The target is a RelE/StbE family addiction module toxin from Leptotrichia wadei.

Target sequence: MKYKVIIREKAEKQLNKLDNSIKLKIMRYIKQNLNETDNPKKFGKALRYNLKGFWRYQVENYRIIAKIEESELFILVVQINKRDKIYI

Starting nanobody binder, numbered sequentially along the chain: QVQLQESGGGLVQAGGSLRLSCAASGQTLSTYSVGWFRQAPGKEREFVALIWRGGDRTYYADSVQGRFTISRDNAETTVYLQMNSLKPEDTAVYYCAAKESDIVPYRGGYDYWGQGTQVTVSS

Predicted structure:
Amino acid sequence: MKYKVIIREKAEKQLNKLDNSIKLKIMRYIKQNLNETDNPKKFGKALRYNLKGFWRYQVENYRIIAKIEESELFILVVQINKRDKIYI
Amino acid sequence: QVQLQESGGGLVQAGGSLRLSCAASGQTLSTYSVGWFRQAPGKEREFVALIWRGGDRTYYADSVQGRFTISRDNAETTVYLQMNSLKPEDTAVYYCAAKESDIVPYRGGYDYWGQGTQVTVSS
């Protein structure tokens, strides 16, 4: 059974604001590791607290936030954010 | 260059049904993922349904799940949207859109759009 990726509206808007070079790297990651995978959790980490039930994946300085719908075999990409780095 | 044309719109009473068609001029849609979108006056265009290329995998907006069905004909020249149990809230101009890709964004990133067909659902 293979998962299909759906890039939700917010994540789509975030992608469209990125420079083309990082946008292509993120899309390649999604295509190679998430779309049509049988193991969507393999490279991700489960999130906690207010994002419980969501998963995150990393591409350079960006995080892909997704919800995995196991019964319907969808990976819903809901956000693509720059990683926060609190350090001097 | 793909030219899409919608058809099948019209006036229907609440609870009724319509089937919309989307066809490309002079070619098939077999290598395209196809989506249906709709726009009511004064509102943003919204996603309705998607059928991926290369098969019959589909995805629906919550507002139409269980009432609408997206499909392809056997020759893969036409994509349909069967709309059942129509409500006045379904009144909108319906657009089909196509992209030659397995990964299709929710609303943007479609390469070709039709001109739209009006669906009006009276109470």

Every structure and effect described here comes from computational prediction, not from measurement.

## Mutant 1

Q: Were the binder to carry Tyr59→Trp, how would it fare against the reference, meaning the best design so far (here the starting one)?

A: Worse, by prediction. Tyr59, in CDR2, rests against Ile6 and Phe74, hydrophobic residues on the target's strands. Trp reaches the same pair, so the contacts alone do not explain the loss. Its larger ring may fit less comfortably.

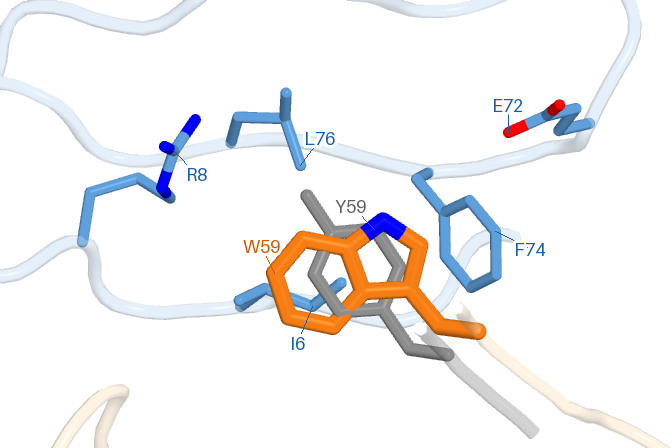
Tyr59→Trp beside target Ile6, Phe74 and Leu76, with the old side chain gray, the new one orange and target residues blue. In every panel, a dashed line is a polar contact in that particular model; the description keeps to bonds found in a majority of the models.

## Mutant 2

Q: True or false: Tyr59→Asp is predicted to weaken binding.

A: True, and by a wide margin. The model no longer places the binder with confidence. Asp is short and charged, so it probably cannot cover the target's Ile6 and Phe74, and burying it there would cost it favorable contact with water.

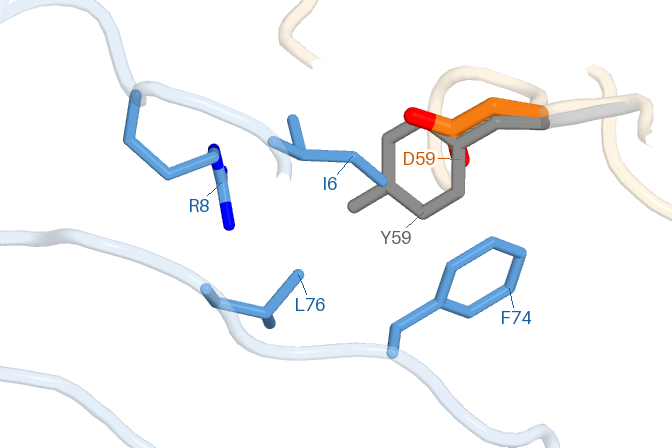
Tyr59→Asp laid onto the reference pose, near target Ile6, Phe74 and Leu76.

## Mutant 3

Q: Should Tyr59→Asn with Tyr106→Asn be considered a gain-of-binding mutant?

A: No, it is predicted to lose heavily, and its position on the target becomes uncertain. In the reference, CDR3's Tyr106 lies against target Arg8 and forms a backbone-to-backbone hydrogen bond with target Ile7. Both that ring and the one covering target Ile6 and Phe74 give way to small polar amides, so the blame cannot be divided.

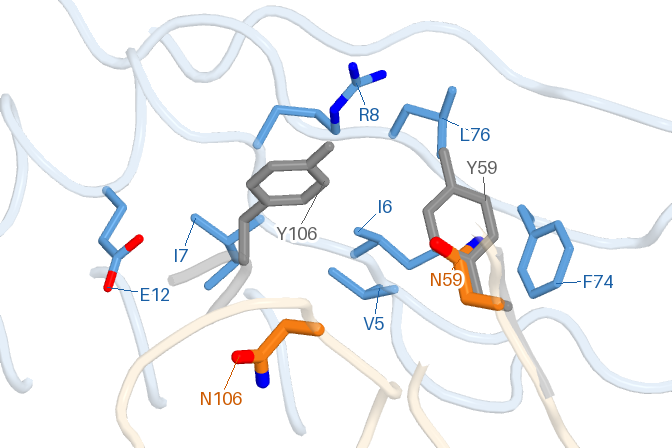
Tyr59→Asn and Tyr106→Asn laid onto the reference pose, near target Ile6, Ile7, Arg8 and Phe74.

## Mutant 4

Q: How would a binder carrying Trp52→Ala and Ile103→Asn compare with the reference?

A: Likely far worse, with no reliable pose. Trp52, in CDR2, covers the target's Lys4, Ile6 and Phe74, while Ile103, in CDR3, nestles among its Ile7, Met27, Lys31 and Asn35. Ala removes the ring and Asn makes a hydrophobic contact polar. Either could be responsible.

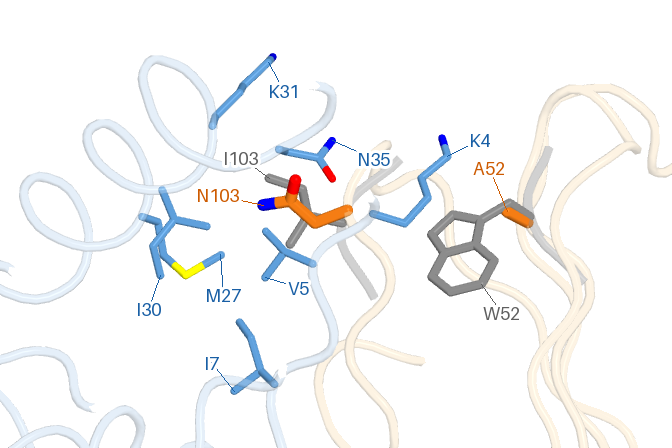
Trp52→Ala and Ile103→Asn laid onto the reference pose, near target Lys4, Ile7, Met27 and Asn35.

## Mutant 5

Q: True or false: Tyr106→Gly weakens the modelled binding.

A: True, it becomes weaker. The backbone hydrogen bond with target Ile7 survives, as it needs no side chain, but the contact with target Arg8 disappears. This suggests that position 106 contributes through its side chain as well as its backbone.

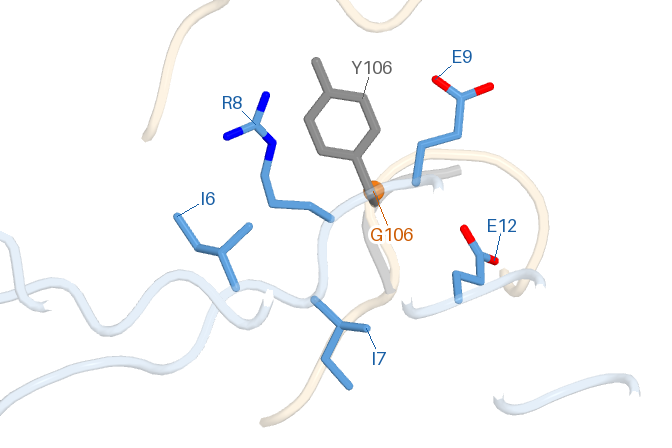
Tyr106→Gly near target Ile7 and Arg8.

## Mutant 6

Q: Does Tyr59→Leu with Gly108→Ala count as a gain in binding?

A: No, the predicted effect is neutral. Leu59 keeps target Phe74 but loses Ile6. In CDR3, Ala108 gives up glycine's backbone hydrogen bond to target Glu12 and only grazes Glu9 and Glu12.

Other binder residues shift too. Trp52 and Arg57 leave target Phe74 and Pro105 leaves Glu12, while Arg57 gains target Leu73 and Ile103 gains Val5. These changes may offset one another.

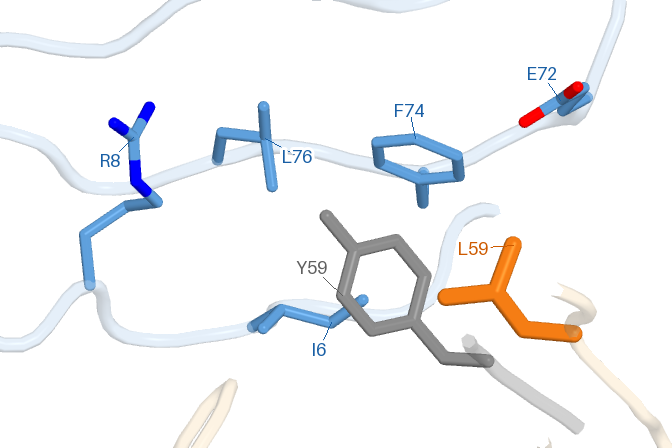
Tyr59→Leu near target Ile6, Phe74 and Leu76.

## Mutant 7

Q: Were the binder to carry Arg57→Tyr, how would it fare?

A: Likely much worse than the reference, and the binding pose becomes doubtful. Arg57, in CDR2, hydrogen-bonds to the backbone of the target's Lys2, Glu72 and Leu73 and leans on its Lys4 and Phe74. Arginine offers several hydrogen-bond donors on a flexible arm, which a rigid ring with one hydroxyl probably cannot replace.

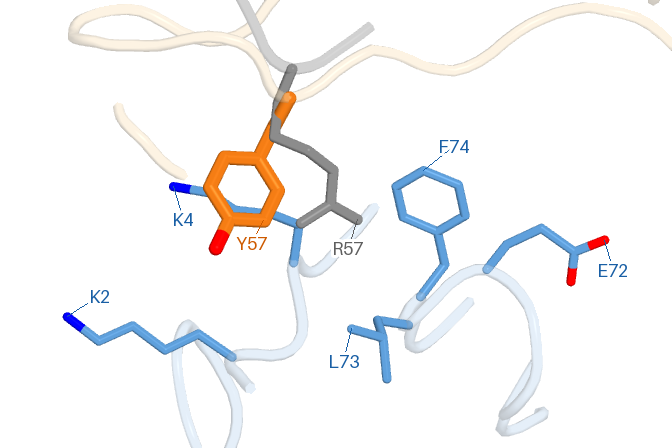
Arg57→Tyr near target Lys2, Lys4, Glu72, Leu73 and Phe74.

## Mutant 8

Q: True or false: Arg57→Glu is expected to make a weaker binder.

A: True, predicted binding drops. Glu57 stays against target Lys4 and forms a salt bridge with it, but the hydrogen bonds to the target backbone and the Phe74 contact are gone. A carboxylate cannot donate to backbone carbonyls, and the new charge pair apparently does not make up the difference.

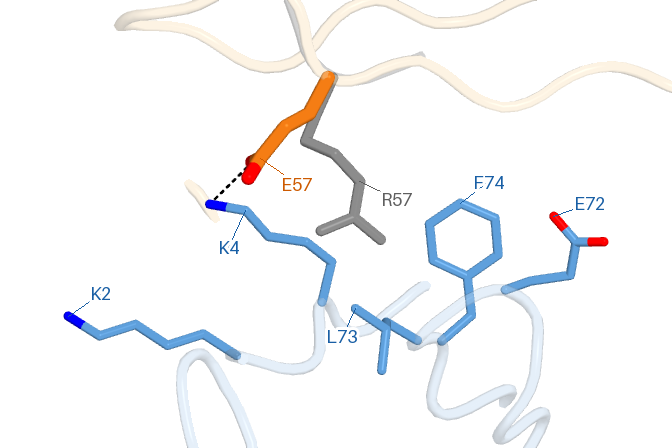
Arg57→Glu near target Lys2, Lys4, Glu72 and Leu73.

## Mutant 9

Q: Should Pro105→His be considered a gain-of-binding mutant?

A: No, modelled binding is about unchanged. In CDR3, His105 keeps proline's contact with Glu12, on a target helix, and also reaches Met27. The binder's Val104 gains a backbone hydrogen bond with target Val5, and its Tyr106 gains one to target Glu12. These extra contacts bring no clear benefit, and the reference stays.

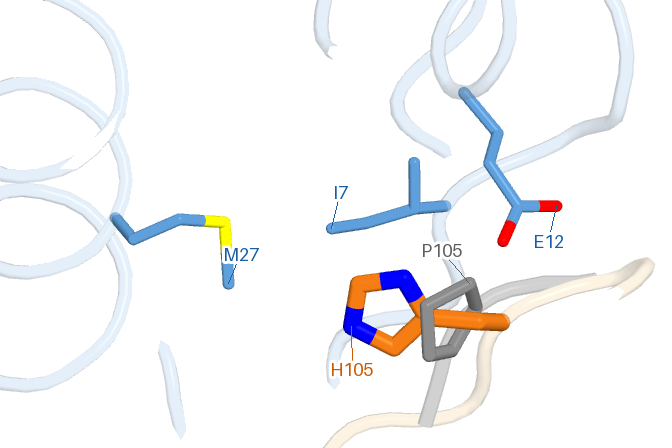
Pro105→His near target Ile7, Glu12 and Met27.

## Mutant 10

Q: How would a binder with Ile103→Pro fare against the reference?

A: Likely far worse, with no dependable placement on the target. Ile103 fills the space among the target's Ile7, Met27, Lys31 and Asn35. Proline has less reach and constrains the backbone, so it may leave that space underfilled or distort CDR3.

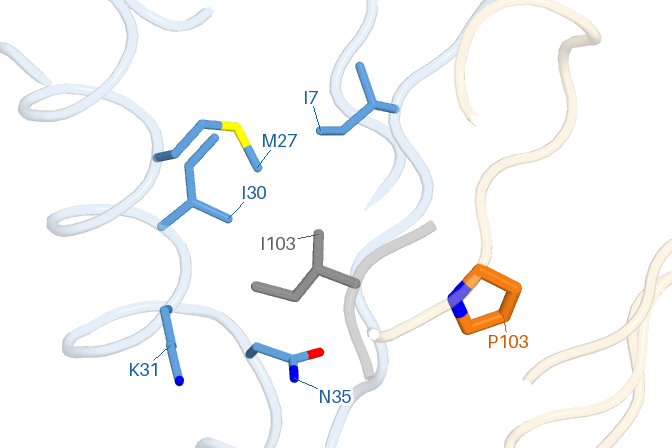
Ile103→Pro laid onto the reference pose, near target Ile7, Met27, Lys31 and Asn35.

## Mutant 11

Q: True or false: Val104→Ile weakens predicted binding.

A: False; it barely shifts. Val104, in CDR3, only brushes target Ile7, and the larger Ile does no more than brush Val5, Ile6 and Ile7. Elsewhere, the binder's Arg57 loses contact with target Phe74. The added bulk seems to find nothing to fill.

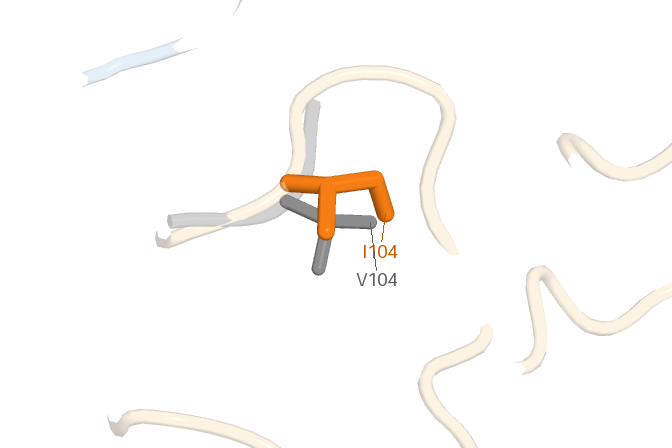
Val104→Ile, with no target residue close enough to be drawn.

## Mutant 12

Q: Is Arg57→Tyr with Gly109→Ile a gain-of-binding mutant?

A: No, a large loss is predicted, and the pose is unreliable. Gly109, in CDR3, has only glancing contact with target Glu12. Arg57→Tyr, which removes the side chain that bonds to the target backbone, is already very costly alone, so this mutant says little about Ile109.

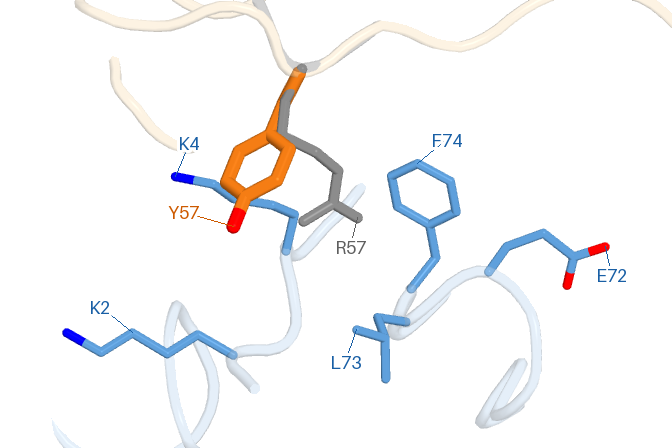
Arg57→Tyr near target Lys2, Glu72, Leu73 and Phe74.

## Mutant 13

Q: Were the binder to carry Tyr106→Glu, how would it fare?

A: Likely better than the reference. Glu106 preserves both the backbone hydrogen bond with target Ile7 and the contact with Arg8, in a target loop, and adds a salt bridge to that arginine. An acid appears to suit this positive neighbor better than a ring does. This mutant becomes the reference.

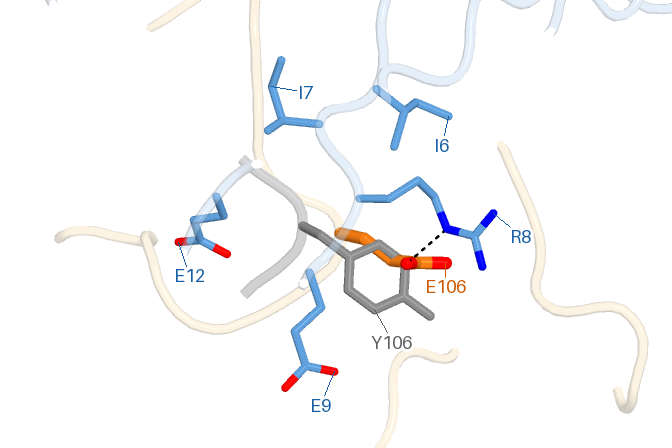
Tyr106→Glu near target Ile7, Arg8 and Glu9.

## Mutant 14

Q: True or false: Thr58→Ser makes the binder weaker in the model.

A: False; predicted binding hardly moves. This CDR2 residue makes only faint contact with target Phe74, as either Thr or Ser, so the lost methyl group probably does little at the interface. The reference keeps Thr58.

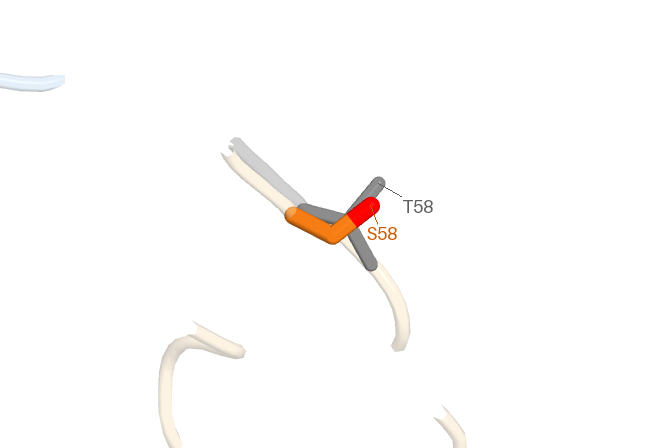
Thr58→Ser, with no target residue near enough to be shown.

## Mutant 15

Q: Should Arg107→Gly be considered a gain-of-binding mutant?

A: Yes, it is predicted to gain binding. Arg107, in CDR3, lies against Glu9 on a target helix and forms a salt bridge with it. Gly107 gives up both contacts and makes a backbone hydrogen bond to target Glu12. Perhaps the salt bridge is worth little, and glycine's flexibility lets the loop settle more comfortably. The edit joins Glu106 in the new reference.

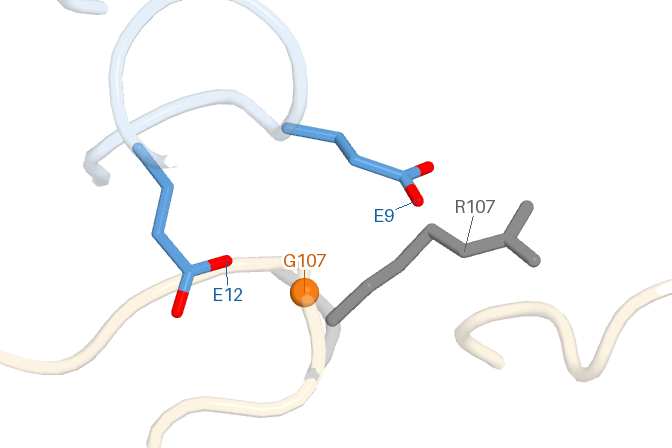
Arg107→Gly near target Glu9 and Glu12.

## Mutant 16

Q: How would a binder carrying Val104→Gly and Pro105→Asn compare with the reference?

A: Likely better. In the current reference, Val104 has a backbone hydrogen bond with target Ile7. Gly104 pairs with both Val5 and Ile7, as a neighboring strand would. Asn105 keeps proline's contact with target Glu12 and adds a hydrogen bond to it.

The binder's Asp102 also gains a backbone hydrogen bond to target Asn35, while Ile103 loses touch with target Ile30 and Lys31. A more pliable loop may follow the target strand better, but neither edit can be credited alone. Both carry into the new reference.

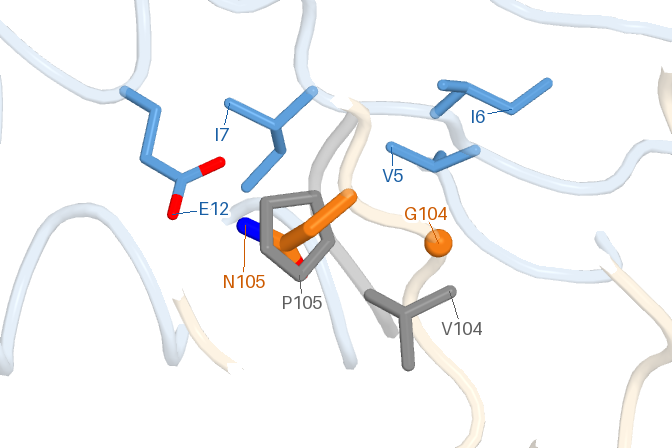
Val104→Gly and Pro105→Asn near target Val5, Ile7 and Glu12.

## Mutant 17

Q: True or false: Glu106→Gln with Gly108→Ala weakens predicted binding.

A: True, it becomes weaker. Gln106 keeps the backbone bond with target Ile7 and touches Ile6 and Arg8, but loses the Arg8 salt bridge and a hydrogen bond to the backbone of target Glu9. Ala108 makes a backbone hydrogen bond to target Glu12, which Gly108 only skims in this reference. The missing charge is a plausible cause, though the edits are not separated.

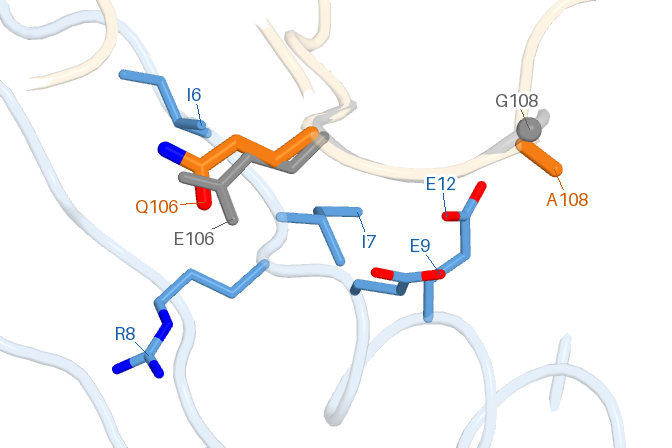
Glu106→Gln and Gly108→Ala near target Ile7, Arg8, Glu9 and Glu12.

## Mutant 18

Q: Does Arg57→Asp with Tyr59→Phe count as a gain in binding?

A: No, predicted binding falls sharply, and no trustworthy pose emerges. Asp cannot donate arginine's hydrogen bonds to the backbone of target Lys2, Glu72 and Leu73. Phe retains the ring that, in the reference, covers target Ile6, Phe74 and Leu76. Earlier losses at position 57 make Asp the likelier cause, but Phe59 is untested alone.

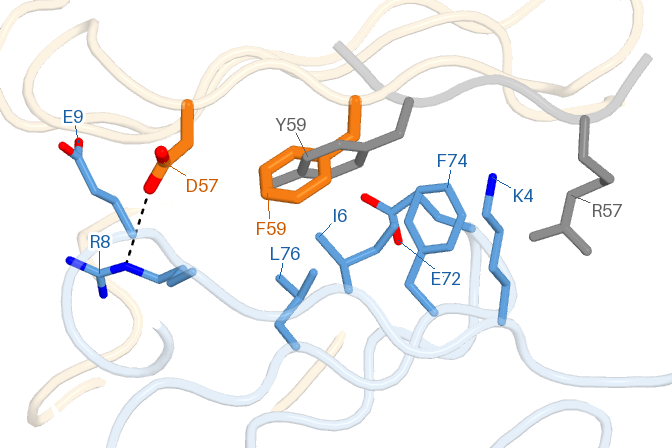
Arg57→Asp and Tyr59→Phe laid onto the reference pose, near target Lys4, Ile6, Glu72 and Phe74.

## What this target wants

The best design overall is mutant 16, carrying Val104→Gly, Pro105→Asn, Tyr106→Glu and Arg107→Gly. It is predicted to bind far better than the starting design, with a confidently modelled interface.

Final sequence: QVQLQESGGGLVQAGGSLRLSCAASGQTLSTYSVGWFRQAPGKEREFVALIWRGGDRTYYADSVQGRFTISRDNAETTVYLQMNSLKPEDTAVYYCAAKESDIGNEGGGYDYWGQGTQVTVSS

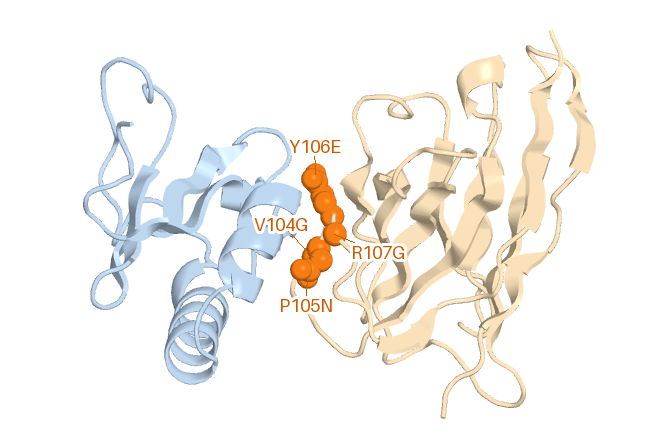
The whole final complex, with the target pale blue, the binder pale orange and side chains that differ from the start as orange spheres.

In the binder's CDR2, the predictions favor keeping Trp52 and Tyr59 over the target's hydrophobic Ile6 and Phe74, although Trp52 is only changed alongside another edit. Leu59 is tolerated in one paired mutant. They also favor Arg57 as a hydrogen-bond donor to the backbone of target Lys2, Glu72 and Leu73.

In CDR3, they favor hydrophobic Ile103 against target Val5, Ile7 and Met27, and an acid at 106 facing target Arg8. Around these, a flexible stretch works well: Gly104 and Glu106 pair with the target strand through their backbones, while Asn105 and the backbones of Gly107 and Gly109 hydrogen-bond to target Glu12.

The predictions argue against Tyr or an acid at binder position 57, Trp or a small polar residue at 59, Pro at 103 and Gly at 106. They also discourage choosing a residue for a salt bridge alone: the one to target Arg8 accompanies a gain, but the one to Glu9 is dispensable, and the one to Lys4 does not compensate for losing Arg57.